# Mutating an antibody against a Heimdallarchaeum NIPSNAP protein

The target is a NIPSNAP domain-containing protein from Heimdallarchaeum.

Target sequence: MSKKPGIYYIVMFDWPEEVSSELSKKVREFHELVEKALWIREIVAASGGIGIGATSIWLFWLQDYTDLNKLLRSEEEISKFYHEWTKEMQNVETMVREEVIFV

Starting antibody Fv, with heavy chain (HC) and light chain (LC) each numbered sequentially: VH: EVQLVESGGGLVQPGGSLRLSCAASGYTFPIKYMNWVRQAPGKGLEWVGDIRFLSGTANYNQNFKDRFTISRDKSKNTAYLQMNSLRAEDTAVYYCARPDQERRYSLALAYWGQGTLVTVSS VL: DIQMTQSPSSLSASVGDRVTITCRASESISSLLLSNLNWFQQKPGKAPKLLIYSASSLQSGVPSRFSGSGSGTDFTLTISSLQPEDFATYYCHQDKLRTSAFGQGTKVEIK

Here is the predicted structure of the unmutated complex.
């Protein structure tokens, strides 16, 4: 029996033209924090790591909007790092989509 | 409450294959990670790999990547370890283990099965 | 891959002794809010039992005589007053970024 449909929170962005070693380290550490956040079902990074000229996508597979609030609007430490991450990226666009379950 | 039960161990010849199962129960949340850890007789613990249950994405100890495959069946809350091209040095007790999912930022393996013995000999 | 080295490999101690076991990682395993170091106890014929997670946090049901400390590459497990049930093998374990490795173990024996 399928689980309750989740939601996908999608962050599309470009890397800045110059990526310092400090920024690269911050992004890797944010990714580690996301991987250890057990309430995040999965993260999918399209281009993975740091690349020049590539449009990047990070997709967060979450259970519901309560979990999205933990990422976006709480005093959780992960929310602080999320906002620091998006602040350093360029052309950030976000969207939410509900999971489609084919029966 | 929380229980992990390994099965599928036994005697197998070198070059053979064996599939282990780890059935999980007693959870209120979906499993995110399941780990396989082995211990040869008289030796230390050796991490074999893990699997992210929802996506099915697995990570492996480099020593096993070519011969072992971790998979899962979400509907049965069960992880599998497929072992191929078995060698005598693969003789070990194989455990499954997982984090306590009520902890926010720790993957420490709080729950372990009792282990299943795999013996590889002619 | 991150290698974990424990010291000593074995030790002999008496009930009541203070026991210290160290663990060194080949590169830093601490980052942001994360200390990616755990300690396990294992008795013969039994599965490992988690003692300490996140370097210094005590697992539920574990006696307070166990404590962990350290950061970066160097970590310590301390048993403040060894009890008869503490004679076992102890493993450190790192779990940085979905890779994992155990130290080789430290056997604590009765003197």
């Amino acid at each position: 029996m399928s689980k309750k449909p989740g939601i996908y929170y999608i962050v599309m962005f470009d890397w800045p033209e110059e990526v310092s070693s400090e920024l690269s380290k911050k992004v890797r550490e944010f990714h580690e924090l996301v991987e250890k956040a057990l309430w995040i079902r999965e993260i999918v990074a399209a281009s993975g790591g740091i690349g020049i000229g590539a449009t990047s996508i990070w997709l967060f597979w979450l259970q519901d909007y309560t979990d999205l609030n933990k990422l976006l609007r709480s005093e959780e430490e992960i929310s602080k790092f999320y906002h620091e991450w998006t602040k350093e990226m360029q052309n950030v666009e976000t969207m939410v989509r509900e999971e489609v379950i084919f029966v | 409450e929380v229980q992990l039960v390994e099965s599928g161990g036994g005697l197998v010849q070198p070059g053979g294959s064996l599939r282990l199962s780890c059935a999980a129960s007693g959870y209120t949340f979906p499993i995110k990670y399941m780990n396989w850890v082995r211990q040869a007789p008289g030796k230390g613990l050796e991490w074999v790999g893990d699997i992210r249950f929802l996506s099915g994405t697995a990570n492996y100890n480099q020593n096993f990547k070519d011969r072992f495959t971790i998979s899962r069946d979400k509907s049965k809350n069960t992880a599998y370890l497929q072992m191929n091209s078995l060698r005598a040095e693969d003789t070990a007790v194989y455990y499954c283990a997982r984090p306590d999912q009520e902890r926010r930022y720790s993957l420490a393996l709080a729950y372990w099965g009792q282990g299943t013995l795999v013996t590889v000999s002619s | 891959d991150i290698q974990m080295t424990q010291s000593p490999s074995s030790l002999s101690a008496s009930v009541g002794d203070r026991v210290t076991i160290t663990c060194r990682a080949s590169e830093s395993i601490s980052s942001l809010l994360l200390s990616n170091l755990n300690w396990f106890q294992q008795k013969p014929g039994k599965a490992p039992k988690l003692l300490i997670y996140s370097a210094s946090s005590l697992q539920s049901g574990v006696p307070s005589r166990f404590s962990g400390s350290g950061s970066g590459t160097d970590f310590t497990l301390t048993i403040s007053s060894l009890q008869p049930e503490d004679f076992a093998t102890y493993y450190c374990h790192q779990d940085k970024l979905r890779t994992s490795a155990f130290g080789q173990g430290t056997k604590v024996e009765i003197k």

Every structure and outcome here is a computer prediction, with no laboratory measurement behind it.

## CDR-L1 and CDR-H3

If LC L32K were made, would predicted binding suffer?

Result: No, it would hold steady. The leucine rests against target F81, while the lysine finds no lasting partner. That hydrophobic contact seems dispensable, and the starting design remains the reference.

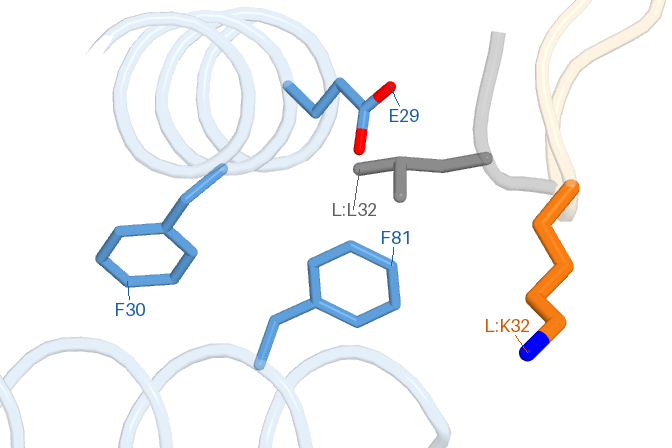
LC L32K near target E29, F30 and F81, with the old side chain gray, the new one orange and the target's residues blue. Each close-up shows one of several predicted models, with close polar atoms joined by dashes; the text goes by what most predictions agree on, which may be fewer bonds.

Does HC S106T increase, decrease or leave unchanged the modelled binding?

Result: Unchanged. Serine only grazes target K36 and L38, and threonine grazes just K36, so the extra methyl group adds little.

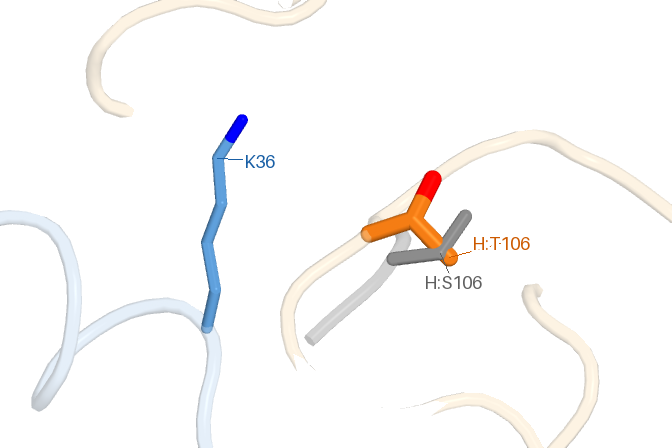
HC S106T beside target K36.

Does HC R104T reduce predicted affinity?

Result: No, it leaves it as is. Arginine forms a salt bridge with target E76 but sits near the like-charged K70. Threonine gives up both, perhaps an even trade, and brushes target K36 through W39. HC K32 and Y33 also each lose a hydrogen bond to target E35.

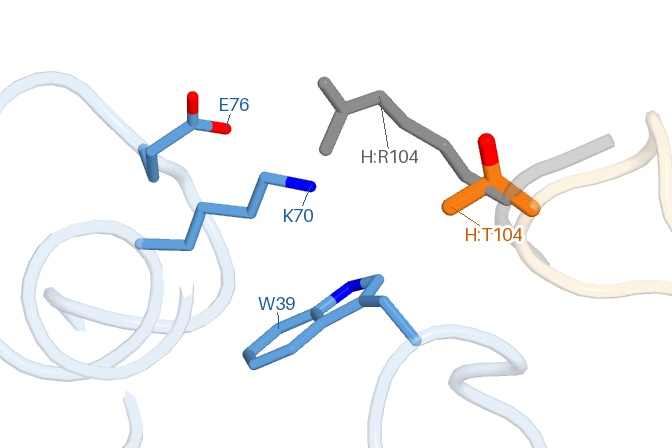
HC R104T with target W39, K70 and E76.

## The heavy-chain loops and their light-chain neighbours

Imagine a mutant carrying HC R52Q and HC R103V. How would its predicted affinity compare?

Result: Comparable to the reference. R52 forms salt bridges with target E35 and E42, while R103 hardly reaches target L38. The mutant cannot be placed reliably, so contacts do not explain this tie.

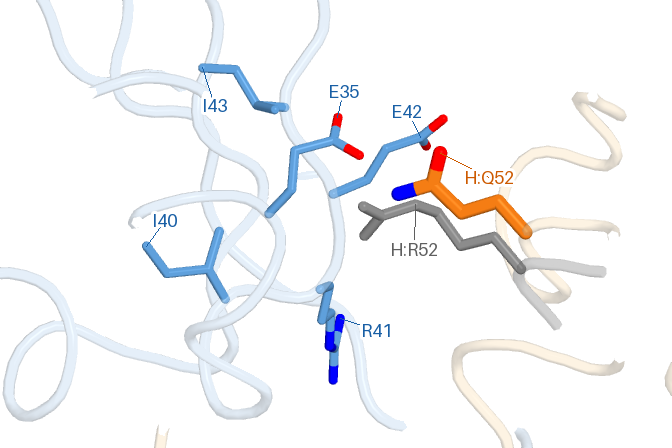
HC R52Q with target E35, R41 and E42.

What is the expected effect of HC Q101E on binding?

Result: Essentially none. Glutamine lies against target L38, and glutamate only skims it. A charge has little to offer a leucine, but the weakened contact appears minor.

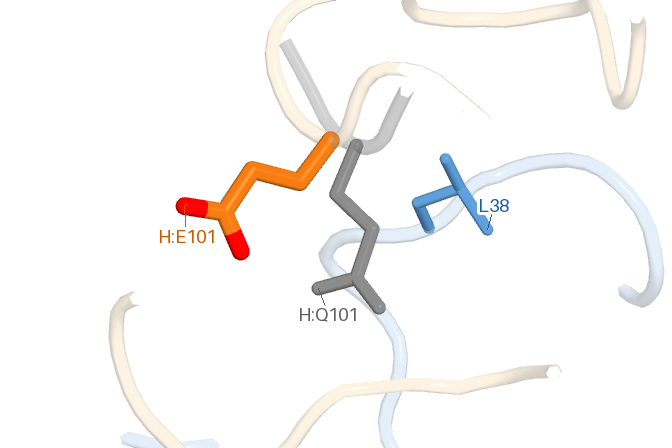
HC Q101E next to target L38.

Does the LC L97R mutant lose predicted affinity?

Result: No, affinity is preserved. Leucine leans on target E32. Arginine could in principle pair with that acid, yet it settles on no partner, and HC Y33 loses a hydrogen bond to target E35.

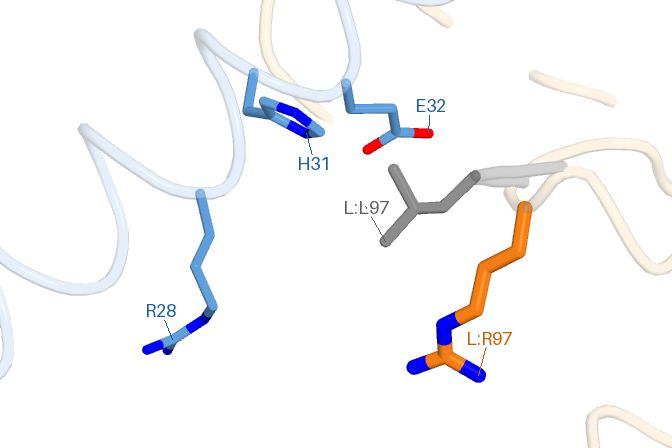
LC L97R near target R28, H31 and E32.

If HC Y33F were made, would modelled binding suffer?

Result: No, it would hold steady. Removing the hydroxyl ends the hydrogen bonds to target E35, but the ring stays against target L38. LC L32 also gains contact with target L33, which may compensate.

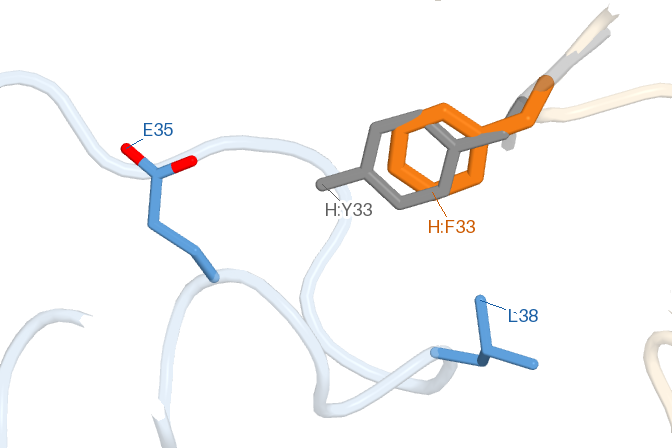
HC Y33F with target E35 and L38.

Do HC S55N and HC S106Y together increase, decrease or leave unchanged the predicted binding?

Result: Decreased. S55 hydrogen-bonds to target E42, and S106 lightly touches target K36 and L38. Both replacements are larger and might crowd the interface, but the mutant's placement is uncertain and neither can be singled out.

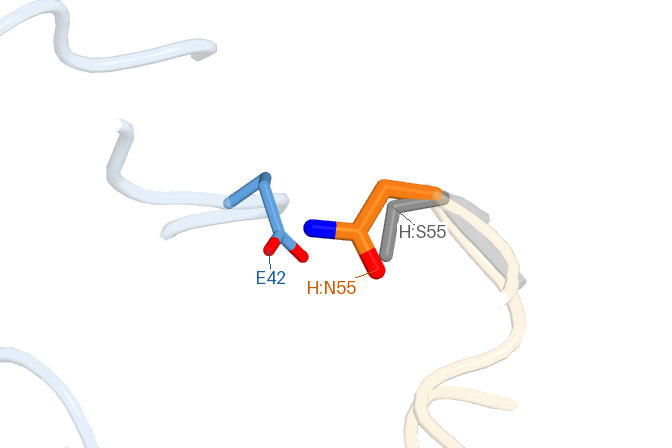
HC S55N near target E42, with the mutant overlaid on the earlier design's pose.

Does combining HC L107N with LC L32N reduce predicted affinity?

Result: Yes, it reduces it. HC L107 sits against target K36 and L38, and LC L32 against target F81. Since LC position 32 tolerates lysine, losing the hydrophobic L107 is the likelier cause. However, it is never tested alone, and this mutant has no reliable binding geometry.

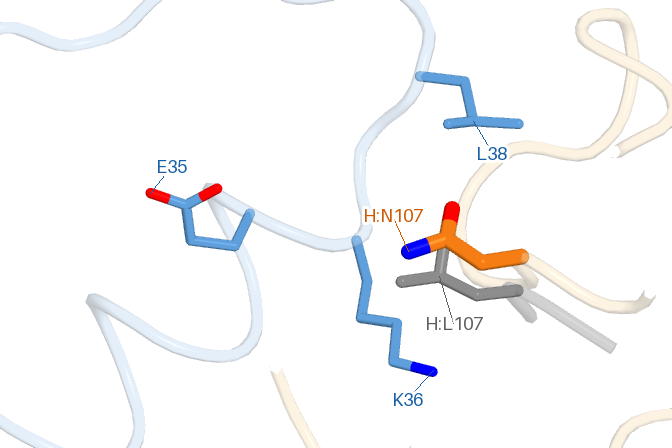
HC L107N with target E35, K36 and L38.

Imagine a mutant that differs from the reference only by HC R103E. How would its predicted affinity compare?

Result: Higher, and it becomes the reference. Arginine just grazes target L38, and glutamate makes no stable contact, so the benefit looks indirect. HC K32 gains a hydrogen bond to the backbone of target V34, while HC Q101 and L107 slip off L38. Reversing the charge beside HC R104 may help the loop settle.

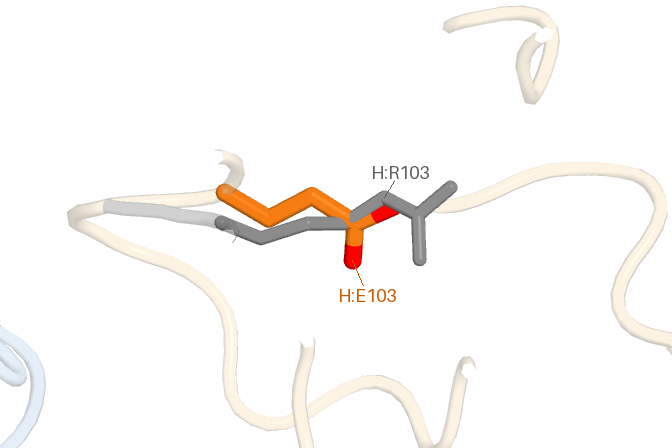
HC R103E, with no target residue close enough to draw.

## CDR-H1 and CDR-H2

What is the expected effect of HC P30G with HC L54D?

Result: Expected to enhance binding, and both mutations carry forward. Position 30 has no consistent contact before or after. Aspartate 54 keeps the leucine's packing against target R41 and W61 and adds a salt bridge to R41. That charge pairing is a plausible cause, though a contribution from the flexible glycine cannot be excluded.

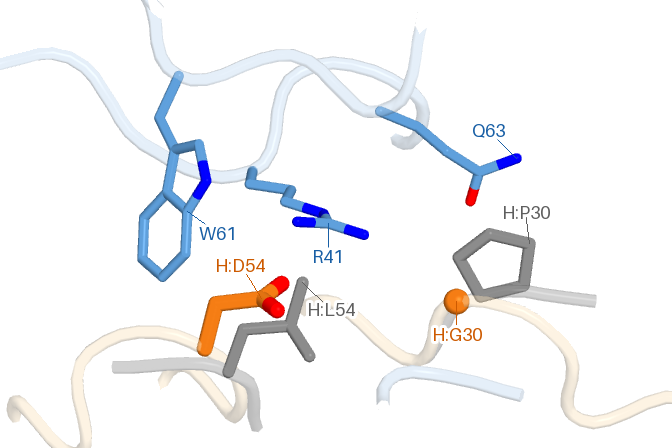
HC L54D and HC P30G, with target R41, W61 and Q63.

Does the HC R52K mutant lose predicted affinity?

Result: No, it gains a great deal and becomes the reference. Lysine keeps the arginine's salt bridges to target E35 and E42. Meanwhile HC S55 comes to rest against E42, and HC T57 gains a hydrogen bond to it. The smaller charged tip probably lets the loop close more snugly around this glutamate.

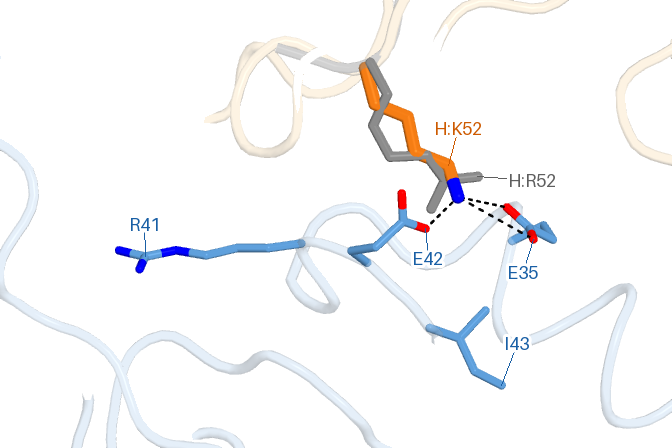
HC R52K with target E35, R41 and E42.

## CDR-L1, CDR-L3 and CDR-H1

If LC L33P were made, would predicted binding suffer?

Result: No, it would hold steady. Proline, also nonpolar, covers the same patch of target L33, E77 and F81. LC S31 loses touch with target E29 at no evident cost, and the reference stays.

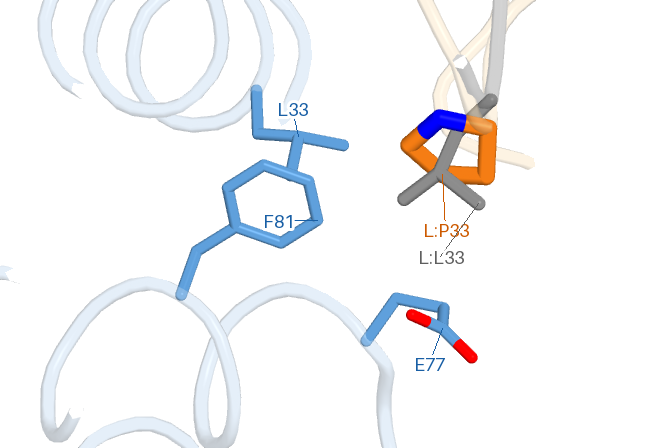
LC L33P against target L33, E77 and F81.

Does LC L32G increase, decrease or leave unchanged the modelled binding?

Result: Unchanged. In the current reference, L32 hydrogen-bonds to target E29 through its backbone, which glycine does too. LC S31 again parts from E29. As with the earlier lysine, the side chain seems to matter little.

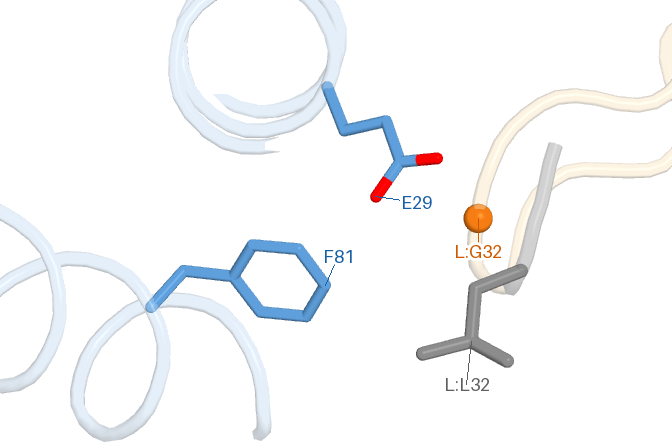
LC L32G near target E29 and F81.

Does pairing HC Y33F with LC R98L reduce predicted affinity?

Result: Yes, it reduces it. Both original residues engage target E35, Y33 through hydrogen bonds and R98 by packing. Phenylalanine scarcely reaches it, and leucine has no persistent contact. New packing by HC Y105 and LC L32 does not make up the loss. Y33F alone is neutral in the starting design, which points toward R98L, but the background has since changed.

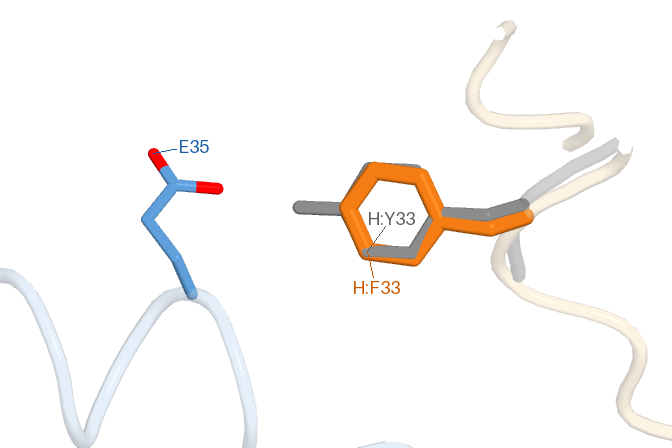
HC Y33F beside target E35.

Imagine a mutant that differs from the reference only by LC R98N. How would its predicted affinity compare?

Result: Far lower. Arginine lies against target E35, whereas asparagine holds no contact. HC T57 also loses its hydrogen bond to target E42, and HC E103 loses contacts it has by now acquired with target A37 and L38. Arginine's reach and positive charge, which both asparagine and leucine lack, may steady the wider interface.

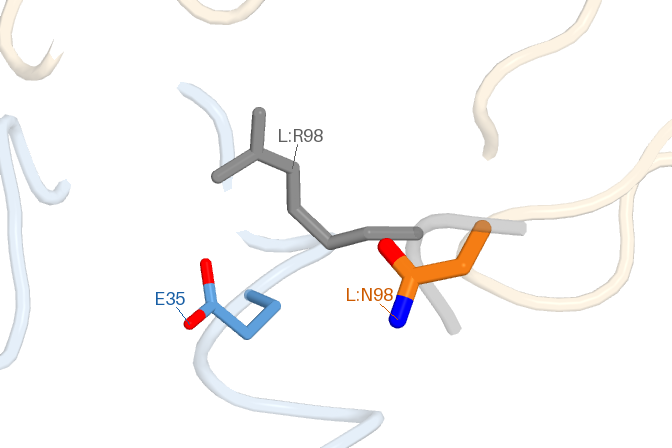
LC R98N near target E35.

## What this target wants

The best design carries HC P30G, R52K, L54D and R103E with the original LC. It is predicted to bind far better than the start, with a confidently modelled interface.

Final sequence: VH: EVQLVESGGGLVQPGGSLRLSCAASGYTFGIKYMNWVRQAPGKGLEWVGDIKFDSGTANYNQNFKDRFTISRDKSKNTAYLQMNSLRAEDTAVYYCARPDQEERYSLALAYWGQGTLVTVSS VL: DIQMTQSPSSLSASVGDRVTITCRASESISSLLLSNLNWFQQKPGKAPKLLIYSASSLQSGVPSRFSGSGSGTDFTLTISSLQPEDFATYYCHQDKLRTSAFGQGTKVEIK

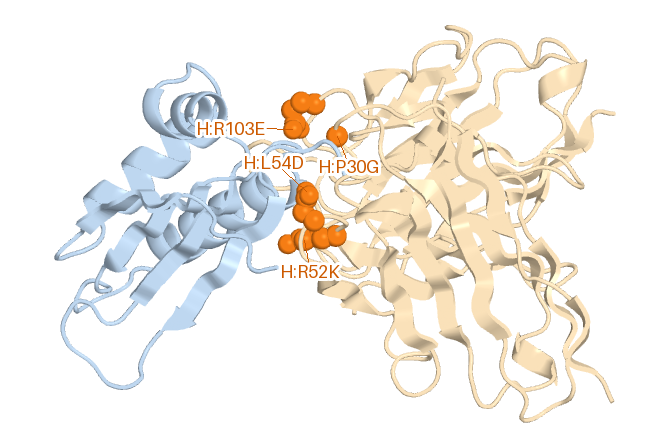
The final complex, with the target pale blue, the binder pale orange and the mutated side chains as orange spheres.

The predictions favor complementary charges around target E35 and E42: lysine at HC 52, arginine at LC 98, and hydroxyls at HC Y33, S55 and T57. They also favor acids at HC 54, which lies against target R41 and W61 and in the final model pairs with K3, and at HC 103, which hydrogen-bonds to the backbone of target L38.

Several untested residues also carry the modelled interface. HC K32 hydrogen-bonds to the target backbone at V34, E35, A37 and I40. LC N36 and D95 hold target K36, while HC Y105 and LC L34 supply nonpolar packing on target L33.

LC 32 is permissive, and LC 33 accepts leucine or proline. The predictions argue against shorter, neutral residues at LC 98 and, less certainly because the mutations come in pairs, against a polar residue at HC 107 or added bulk at both HC 55 and 106.